Edits to an antibody Fv directed at a PqqD family protein

The target was a PqqD family protein with the sequence: MNVEPEALIAQAPDSLAAEMGEELVIMIAERGTYLALDPVGRDVWTCIALPCTFSSLCDRLQAIYAGERAVIEADVAALLGKLQEAGAVEIRR

The starting Fv, with heavy (HC) and light (LC) chains each numbered sequentially, was: VH: QVQLVQSGAEVKKPGASVKVSCKASGYNLKRYYIHWVRQAPGQGLEWMGYIKLDRGSTKYNEKFKGKATMTSDTSASTAYMELSSLRSDDTAVYYCARFERSPGDEDYWGQGTTVTVSS VL: DIVMTQSPSTLSASVGDRVTITCKASQSIMLFVAWYQQKPGKAPKLLISDMGKLQSGVPSRFSGSGSGTEFTLTISSLQPDDFATYFCQQLWKIPPTFGQGTKLEIK

Structure prediction before any mutation:
Amino acid sequence: MNVEPEALIAQAPDSLAAEMGEELVIMIAERGTYLALDPVGRDVWTCIALPCTFSSLCDRLQAIYAGERAVIEADVAALLGKLQEAGAVEIRR
Amino acid sequence: QVQLVQSGAEVKKPGASVKVSCKASGYNLKRYYIHWVRQAPGQGLEWMGYIKLDRGSTKYNEKFKGKATMTSDTSASTAYMELSSLRSDDTAVYYCARFERSPGDEDYWGQGTTVTVSS
Amino acid sequence: DIVMTQSPSTLSASVGDRVTITCKASQSIMLFVAWYQQKPGKAPKLLISDMGKLQSGVPSRFSGSGSGTEFTLTISSLQPDDFATYFCQQLWKIPPTFGQGTKLEIK
């Protein structure tokens, strides 16, 4: 999945989150679905509690995790694709 | 360039309500969020929530649910915040702001609206 | 909510002094603290965004440092324009809470 640097990322307004051990479980009431996020996915979710651009999200994650920028962008875009498919996030161009 | 212009000061009695406006210009309503922040006299700042102007979707600080109602008028590029059942401890300056977590963006603050609640 | 505790509440200093203002978070906020300046009757002005980025037009005598739970704003050589109230804000979790403020006064 390609996400433009300036795309605006936000949590879906009907999402609810609960911590379950080291994972974060997200419930999407409109779809009746659940998602489990590992600690990295939890950090992505935390970063978009306030709306931010994809570029800014990756900046923040790069500050948390040592890694190549291109790898971070690819991994984040893949996760955002899964979250969008589940209805957990909104992505605006 | 971005400007946020707020409505004028209000003096209210306890139990009344007030609606503060924040008009945005030079701002892409479809991409950005308007945040509301309050500052009681001699106090620090408290984030109240945000509204997305184009859709009216909101996120509230739990502390202000039931006190504040945020709405928008997309055609007027205006965000509103209504405070209900006013009490003296609602006396504060109320700011609208844009402080997106976006690269290269500056924060923008309205001039503030003073709401005074007294008998 | 993450509580941000500033110290000191009031700081008296002279032009030319080096001053530091500290914020302590009640839990780790990684690097995600911002610093604001506020003068009486004015809206807050962002000085340093999260991750230590100095905002455009802010003098280089301002700097932010720290990680985890402790953060500092440093002014390396105070100027007359710097006497104001300063706030930190955590940007890690909702609500993005502010410190209670530090008033910087002329000694």

All structures and binding effects were predicted from computer models rather than measured.

In the variant combining LC p.Phe32Met and LC p.Ile94Leu, predicted recognition of the target was about equal to that of the starting design, which remained the baseline. LC Met32 still lay against target Arg60 but exchanged target Ile64 for Cys47, while LC Leu94 covered target Ala49 and Leu50 as isoleucine had. Both sites apparently accepted another hydrophobic side chain of comparable size.

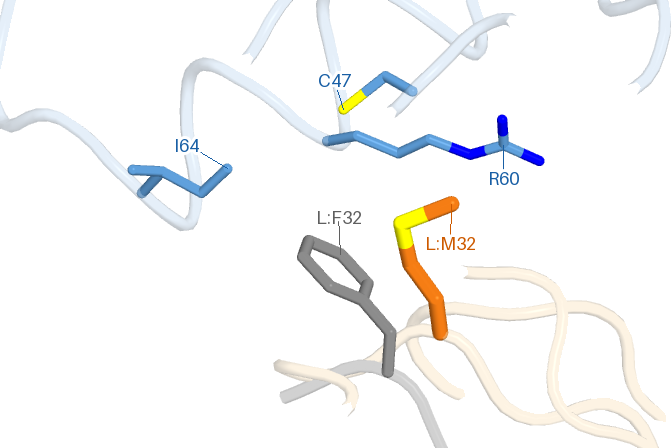
LC p.Phe32Met is shown with the old side chain in gray, the new one in orange and target Cys47, Arg60 and Ile64 in blue. These views use one predicted model apiece and draw its polar contacts as dashes; the text counts only contacts that most of the models share.

Together, HC p.Arg31Phe and LC p.Trp92Lys left the modelled hold on the target far looser than that of the baseline. HC Arg31 had hydrogen-bonded to the backbone of target Glu6 and Arg93, and LC Trp92 had rested on target Asp43, Thr46, Cys47 and Ile64. The variant could not be placed reliably. Phenylalanine cannot donate those hydrogen bonds and lysine lacks the broad indole face, so either edit could have been responsible.

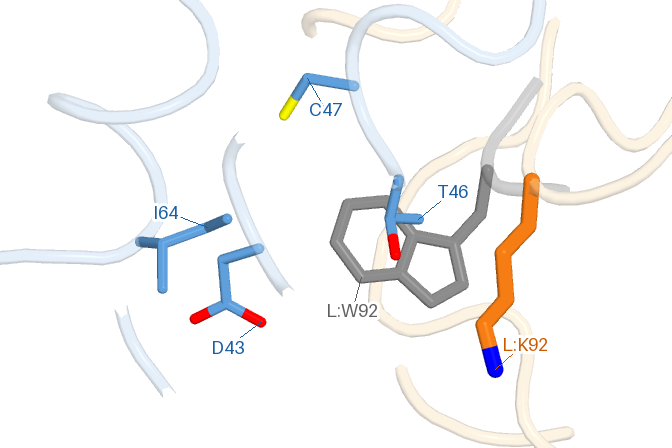
LC p.Trp92Lys is shown with target Asp43, Thr46, Cys47 and Ile64.

Following LC p.Phe32Pro and LC p.Pro96Asn, the target was predicted to be bound far more weakly than by the baseline. LC Phe32 had covered target Arg60 and Ile64, and LC Pro96 had met target Leu50. No dependable complex emerged. Adding one proline and removing another may have reshaped the loops as well as reducing nonpolar contact, but the edits were not separated.

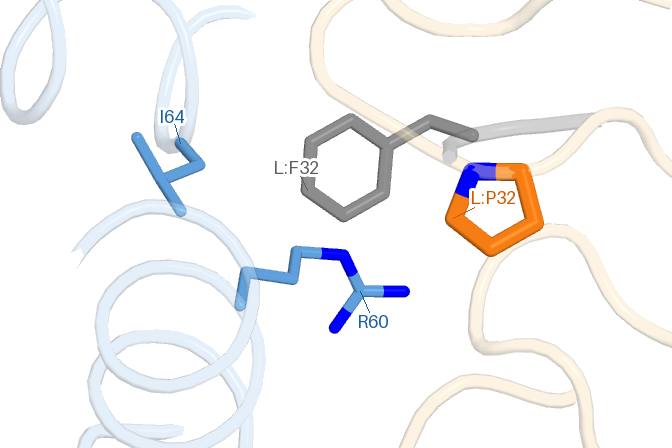
LC p.Phe32Pro is superimposed on the baseline pose beside target Arg60 and Ile64.

Carrying LC p.Leu91Met, the Fv was expected to bind much like the baseline. The leucine had only grazed target Leu50, whereas the methionine hydrogen-bonded to target Arg60 through its backbone. Meanwhile, HC Arg31 lost its bond to the backbone of target Arg93. Gain and loss may have cancelled, and the edit was not kept.

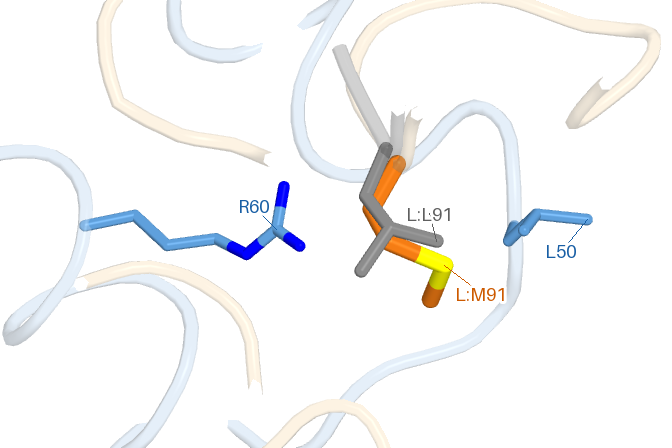
LC p.Leu91Met is shown with target Leu50 and Arg60.

The LC p.Phe32Trp variant showed essentially unchanged predicted binding. The larger ring stayed on target Arg60 but left target Ile64, which also parted from LC Trp92 and was met by LC Met30 instead. Farther away, target Arg92 lost its salt bridge with HC Asp54 and gained contact with HC Arg55. The added bulk seemed merely to redistribute contacts, and the baseline stood.

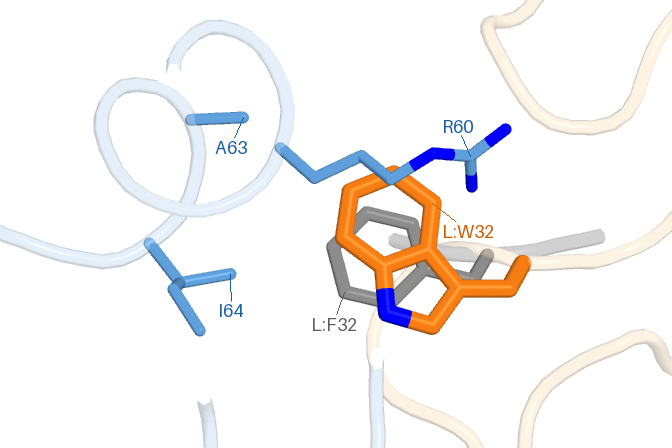
LC p.Phe32Trp is shown with target Arg60, Ala63 and Ile64.

In the HC p.Pro103Lys variant, computed recognition roughly matched that of the baseline. The proline in CDR-H3 had leaned on target Ser56, whereas the lysine found no lasting partner, suggesting that this contact contributed little. The edit was set aside.

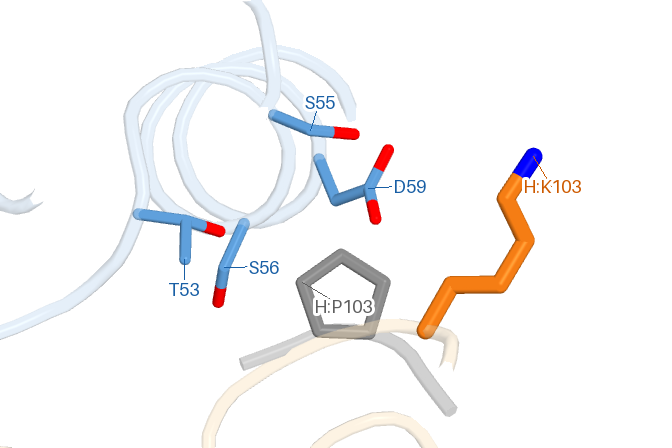
HC p.Pro103Lys is shown with target Thr53, Ser55, Ser56 and Asp59.

HC p.Tyr33Val with HC p.Asp54Glu left the predicted grip on the target much looser than the baseline's. HC Tyr33 had lain against target Leu8 and Pro51, and HC Asp54 had formed a salt bridge with target Arg92. The variant's placement was too uncertain to assign new contacts. Valine may have been too short to replace the ring, or the longer glutamate may have misplaced its charge.

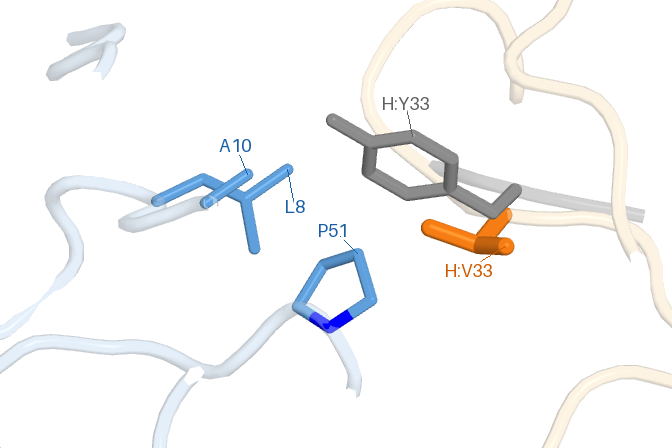
HC p.Tyr33Val is superimposed on the baseline pose beside target Leu8, Ala10 and Pro51.

After HC p.Tyr32His, the target was expected to be bound about as well as by the baseline. Neither ring at this CDR-H1 position engaged the target consistently, which probably explained the indifference. Tyrosine was retained.

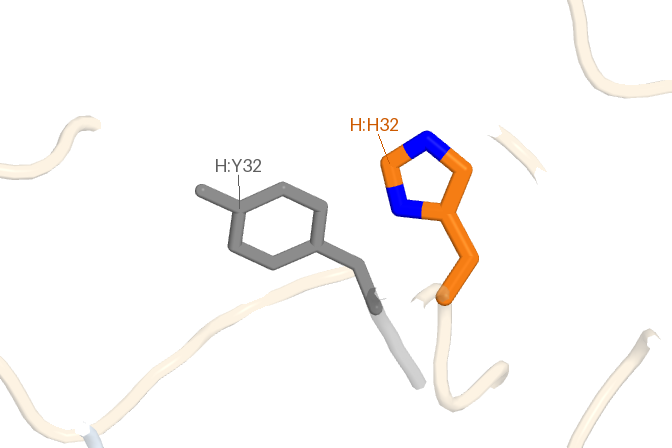
HC p.Tyr32His is shown with no target residue near enough to be drawn.

With HC p.Pro103Tyr and LC p.Asp50Phe, the Fv was predicted to bind far worse than the baseline. The original residues had contacted target Ser56 and Arg60, respectively, and the variant gave no trustworthy bound arrangement. Since HC position 103 had tolerated lysine, loss of the salt bridge from LC Asp50 to target Arg60 was the likelier cause, although crowding by the tyrosine could not be excluded.

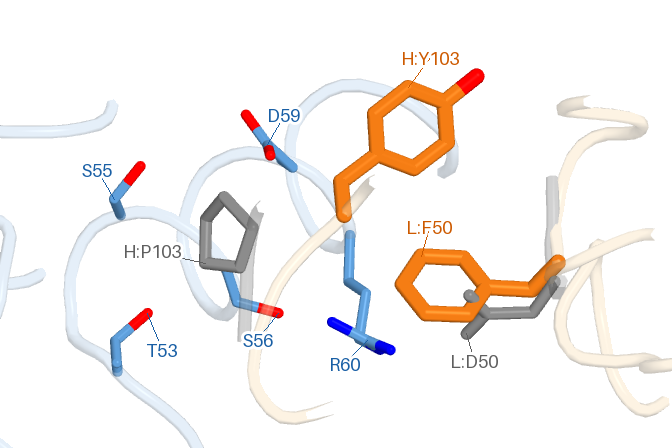
HC p.Pro103Tyr and LC p.Asp50Phe are superimposed on the baseline pose beside target Thr53, Ser55, Ser56, Asp59 and Arg60.

The HC p.Ser102Gly variant showed about the same computed binding as the baseline and was not adopted. The serine had only brushed target Thr53 and Ser56, and the glycine kept a marginal contact with the latter. The hydroxyl therefore appeared dispensable in this background.

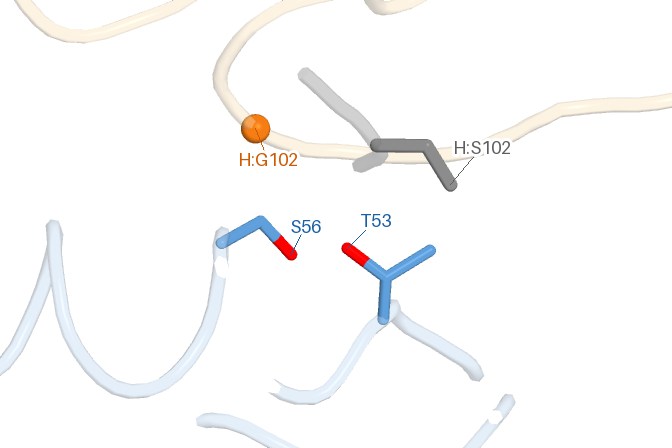
HC p.Ser102Gly is shown with target Thr53 and Ser56.

In the LC p.Asp50Glu variant, predicted recognition was improved over the baseline. Glutamate in CDR-L2 preserved the salt bridge to Arg60, on a target helix, and also packed against that residue. Its extra methylene plausibly allowed a closer fit without giving up the charge. Elsewhere, HC Tyr33 reached target Ala10 and LC Met30 reached target Ile64. This variant became the baseline.

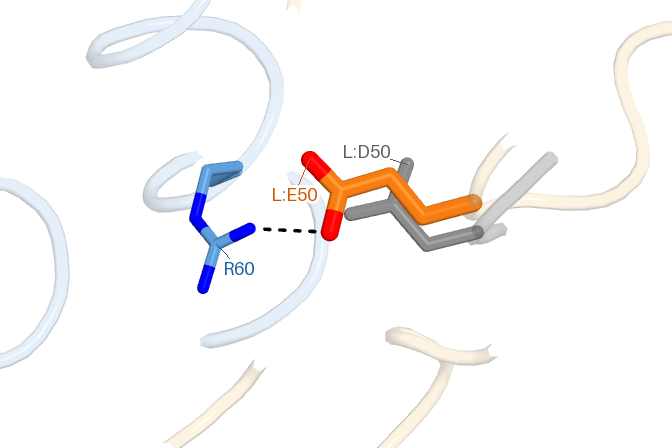
LC p.Asp50Glu is shown with target Arg60.

HC p.Lys52Arg left the modelled hold tighter than that of the new baseline. The lysine in CDR-H2 had sat near the like charge of target Arg92 with no compensating partner on the target. Arginine remained near that charge, but packed against the residue and formed a salt bridge with target Glu90. Its longer reach and flat guanidinium group probably suited this pair of strand residues. HC Tyr33 also gained a hydrogen bond to target Glu90, and the edit was carried forward.

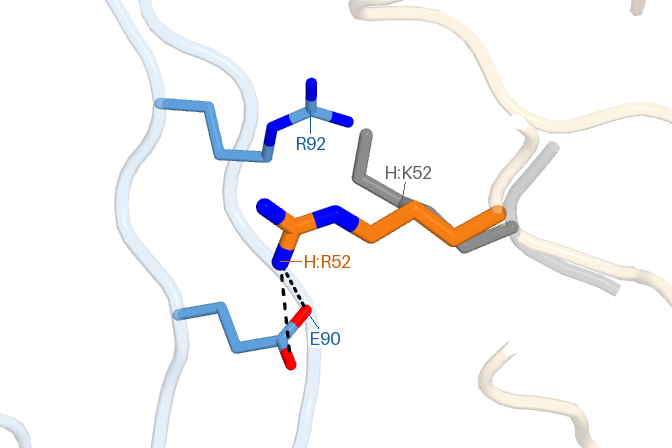
HC p.Lys52Arg is shown with target Glu90 and Arg92.

Following HC p.Arg101Phe and LC p.Met30Tyr, the target was predicted to be bound better than by the baseline. HC Arg101 had made a backbone hydrogen bond to target Ser56 while holding its positive charge close to target Arg60. The phenylalanine instead settled against target Leu8, Pro51 and Cys52, and its backbone bonded to that of target Thr53. LC Tyr30 packed against target Ile64, which the methionine had only skimmed. Relief of repulsion and fuller nonpolar contact may both have helped, but neither edit was tested alone. Both entered the baseline.

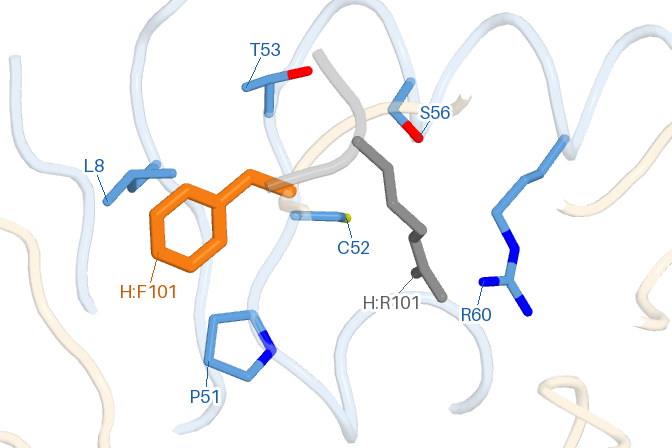
HC p.Arg101Phe is shown with target Leu8, Pro51, Cys52, Thr53, Ser56 and Arg60.

Carrying LC p.Phe32Lys, the Fv was computed to bind far worse than the baseline. The phenylalanine had by then spanned target Arg60, Ala63 and Ile64, and with lysine no convincing complex was obtained. Given the earlier tolerance of methionine and tryptophan, the likely problem was a positive charge placed on a nonpolar patch beside target Arg60. The edit was dropped.

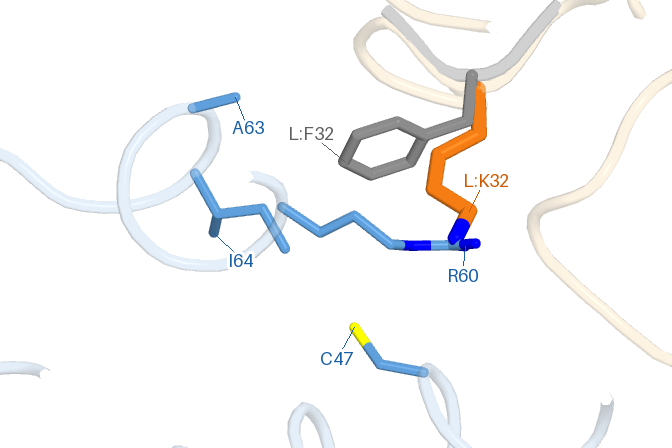
LC p.Phe32Lys is superimposed on the baseline pose beside target Cys47, Arg60, Ala63 and Ile64.

The LC p.Ile94Trp variant showed poorer predicted binding than the baseline and was not kept. Tryptophan touched target Ala49 and Leu50 just as isoleucine had, so the local contacts did not explain the decline. HC Tyr50 and HC Lys59 gained contacts with target Ala49, while HC Tyr33 lost its hydrogen bond and packing with target Arg92. The bulkier residue may have shifted the Fv on the target.

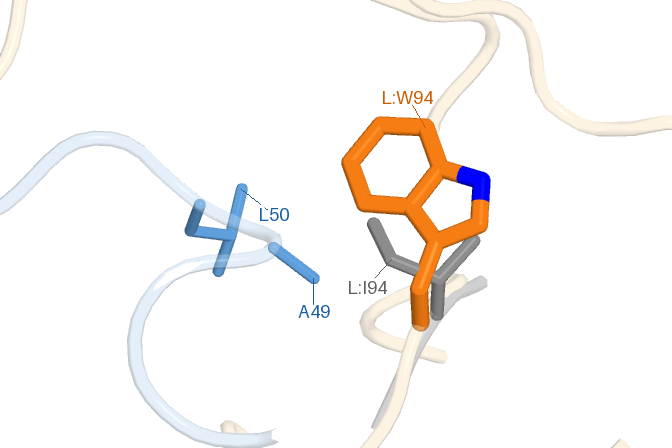
LC p.Ile94Trp is shown with target Ala49 and Leu50.

The best design overall combined HC p.Lys52Arg, HC p.Arg101Phe, LC p.Met30Tyr and LC p.Asp50Glu, and was predicted to bind far better than the starting Fv. Its sequence was: VH: QVQLVQSGAEVKKPGASVKVSCKASGYNLKRYYIHWVRQAPGQGLEWMGYIRLDRGSTKYNEKFKGKATMTSDTSASTAYMELSSLRSDDTAVYYCARFEFSPGDEDYWGQGTTVTVSS VL: DIVMTQSPSTLSASVGDRVTITCKASQSIYLFVAWYQQKPGKAPKLLISEMGKLQSGVPSRFSGSGSGTEFTLTISSLQPDDFATYFCQQLWKIPPTFGQGTKLEIK

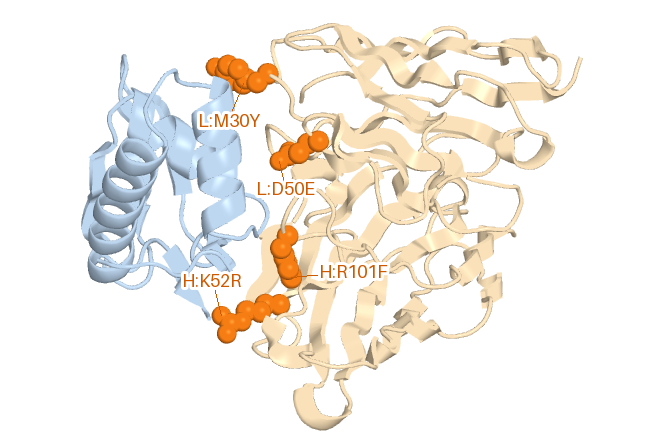
The final complex is shown with the target in pale blue, the Fv in pale orange and the side chains that differ from the start as orange spheres.

Taken together, the predictions favored nonpolar cover over two regions of the target. Around target Leu8 and the loop from Ala49 to Cys52, this came from aromatic rings at HC positions 33, 50 and 101, from LC Pro96 and from a medium-sized aliphatic residue at LC position 94. On the helical surface bearing target Cys47 and Ile64, it came from LC Trp92, LC Tyr30 and a large hydrophobic residue at LC position 32. Among charged residues, the models preferred glutamate to aspartate at LC position 50, facing target Arg60, and arginine to lysine at HC position 52, facing target Glu90. The best design also retained HC Asp54 against target Arg92 and HC Arg31 against the target backbone, whereas the single edits at HC positions 32, 102 and 103 and LC position 91 made little difference.

The predictions argued directly against lysine at LC position 32 and tryptophan at LC position 94. Less certainly, because the evidence came from paired edits, they also disfavored removing the acid at LC position 50, giving up HC Arg31 or the rings of HC Tyr33 and LC Trp92, adding or removing proline in the LC contact loops, and leaving a positive charge at HC position 101 near target Arg60.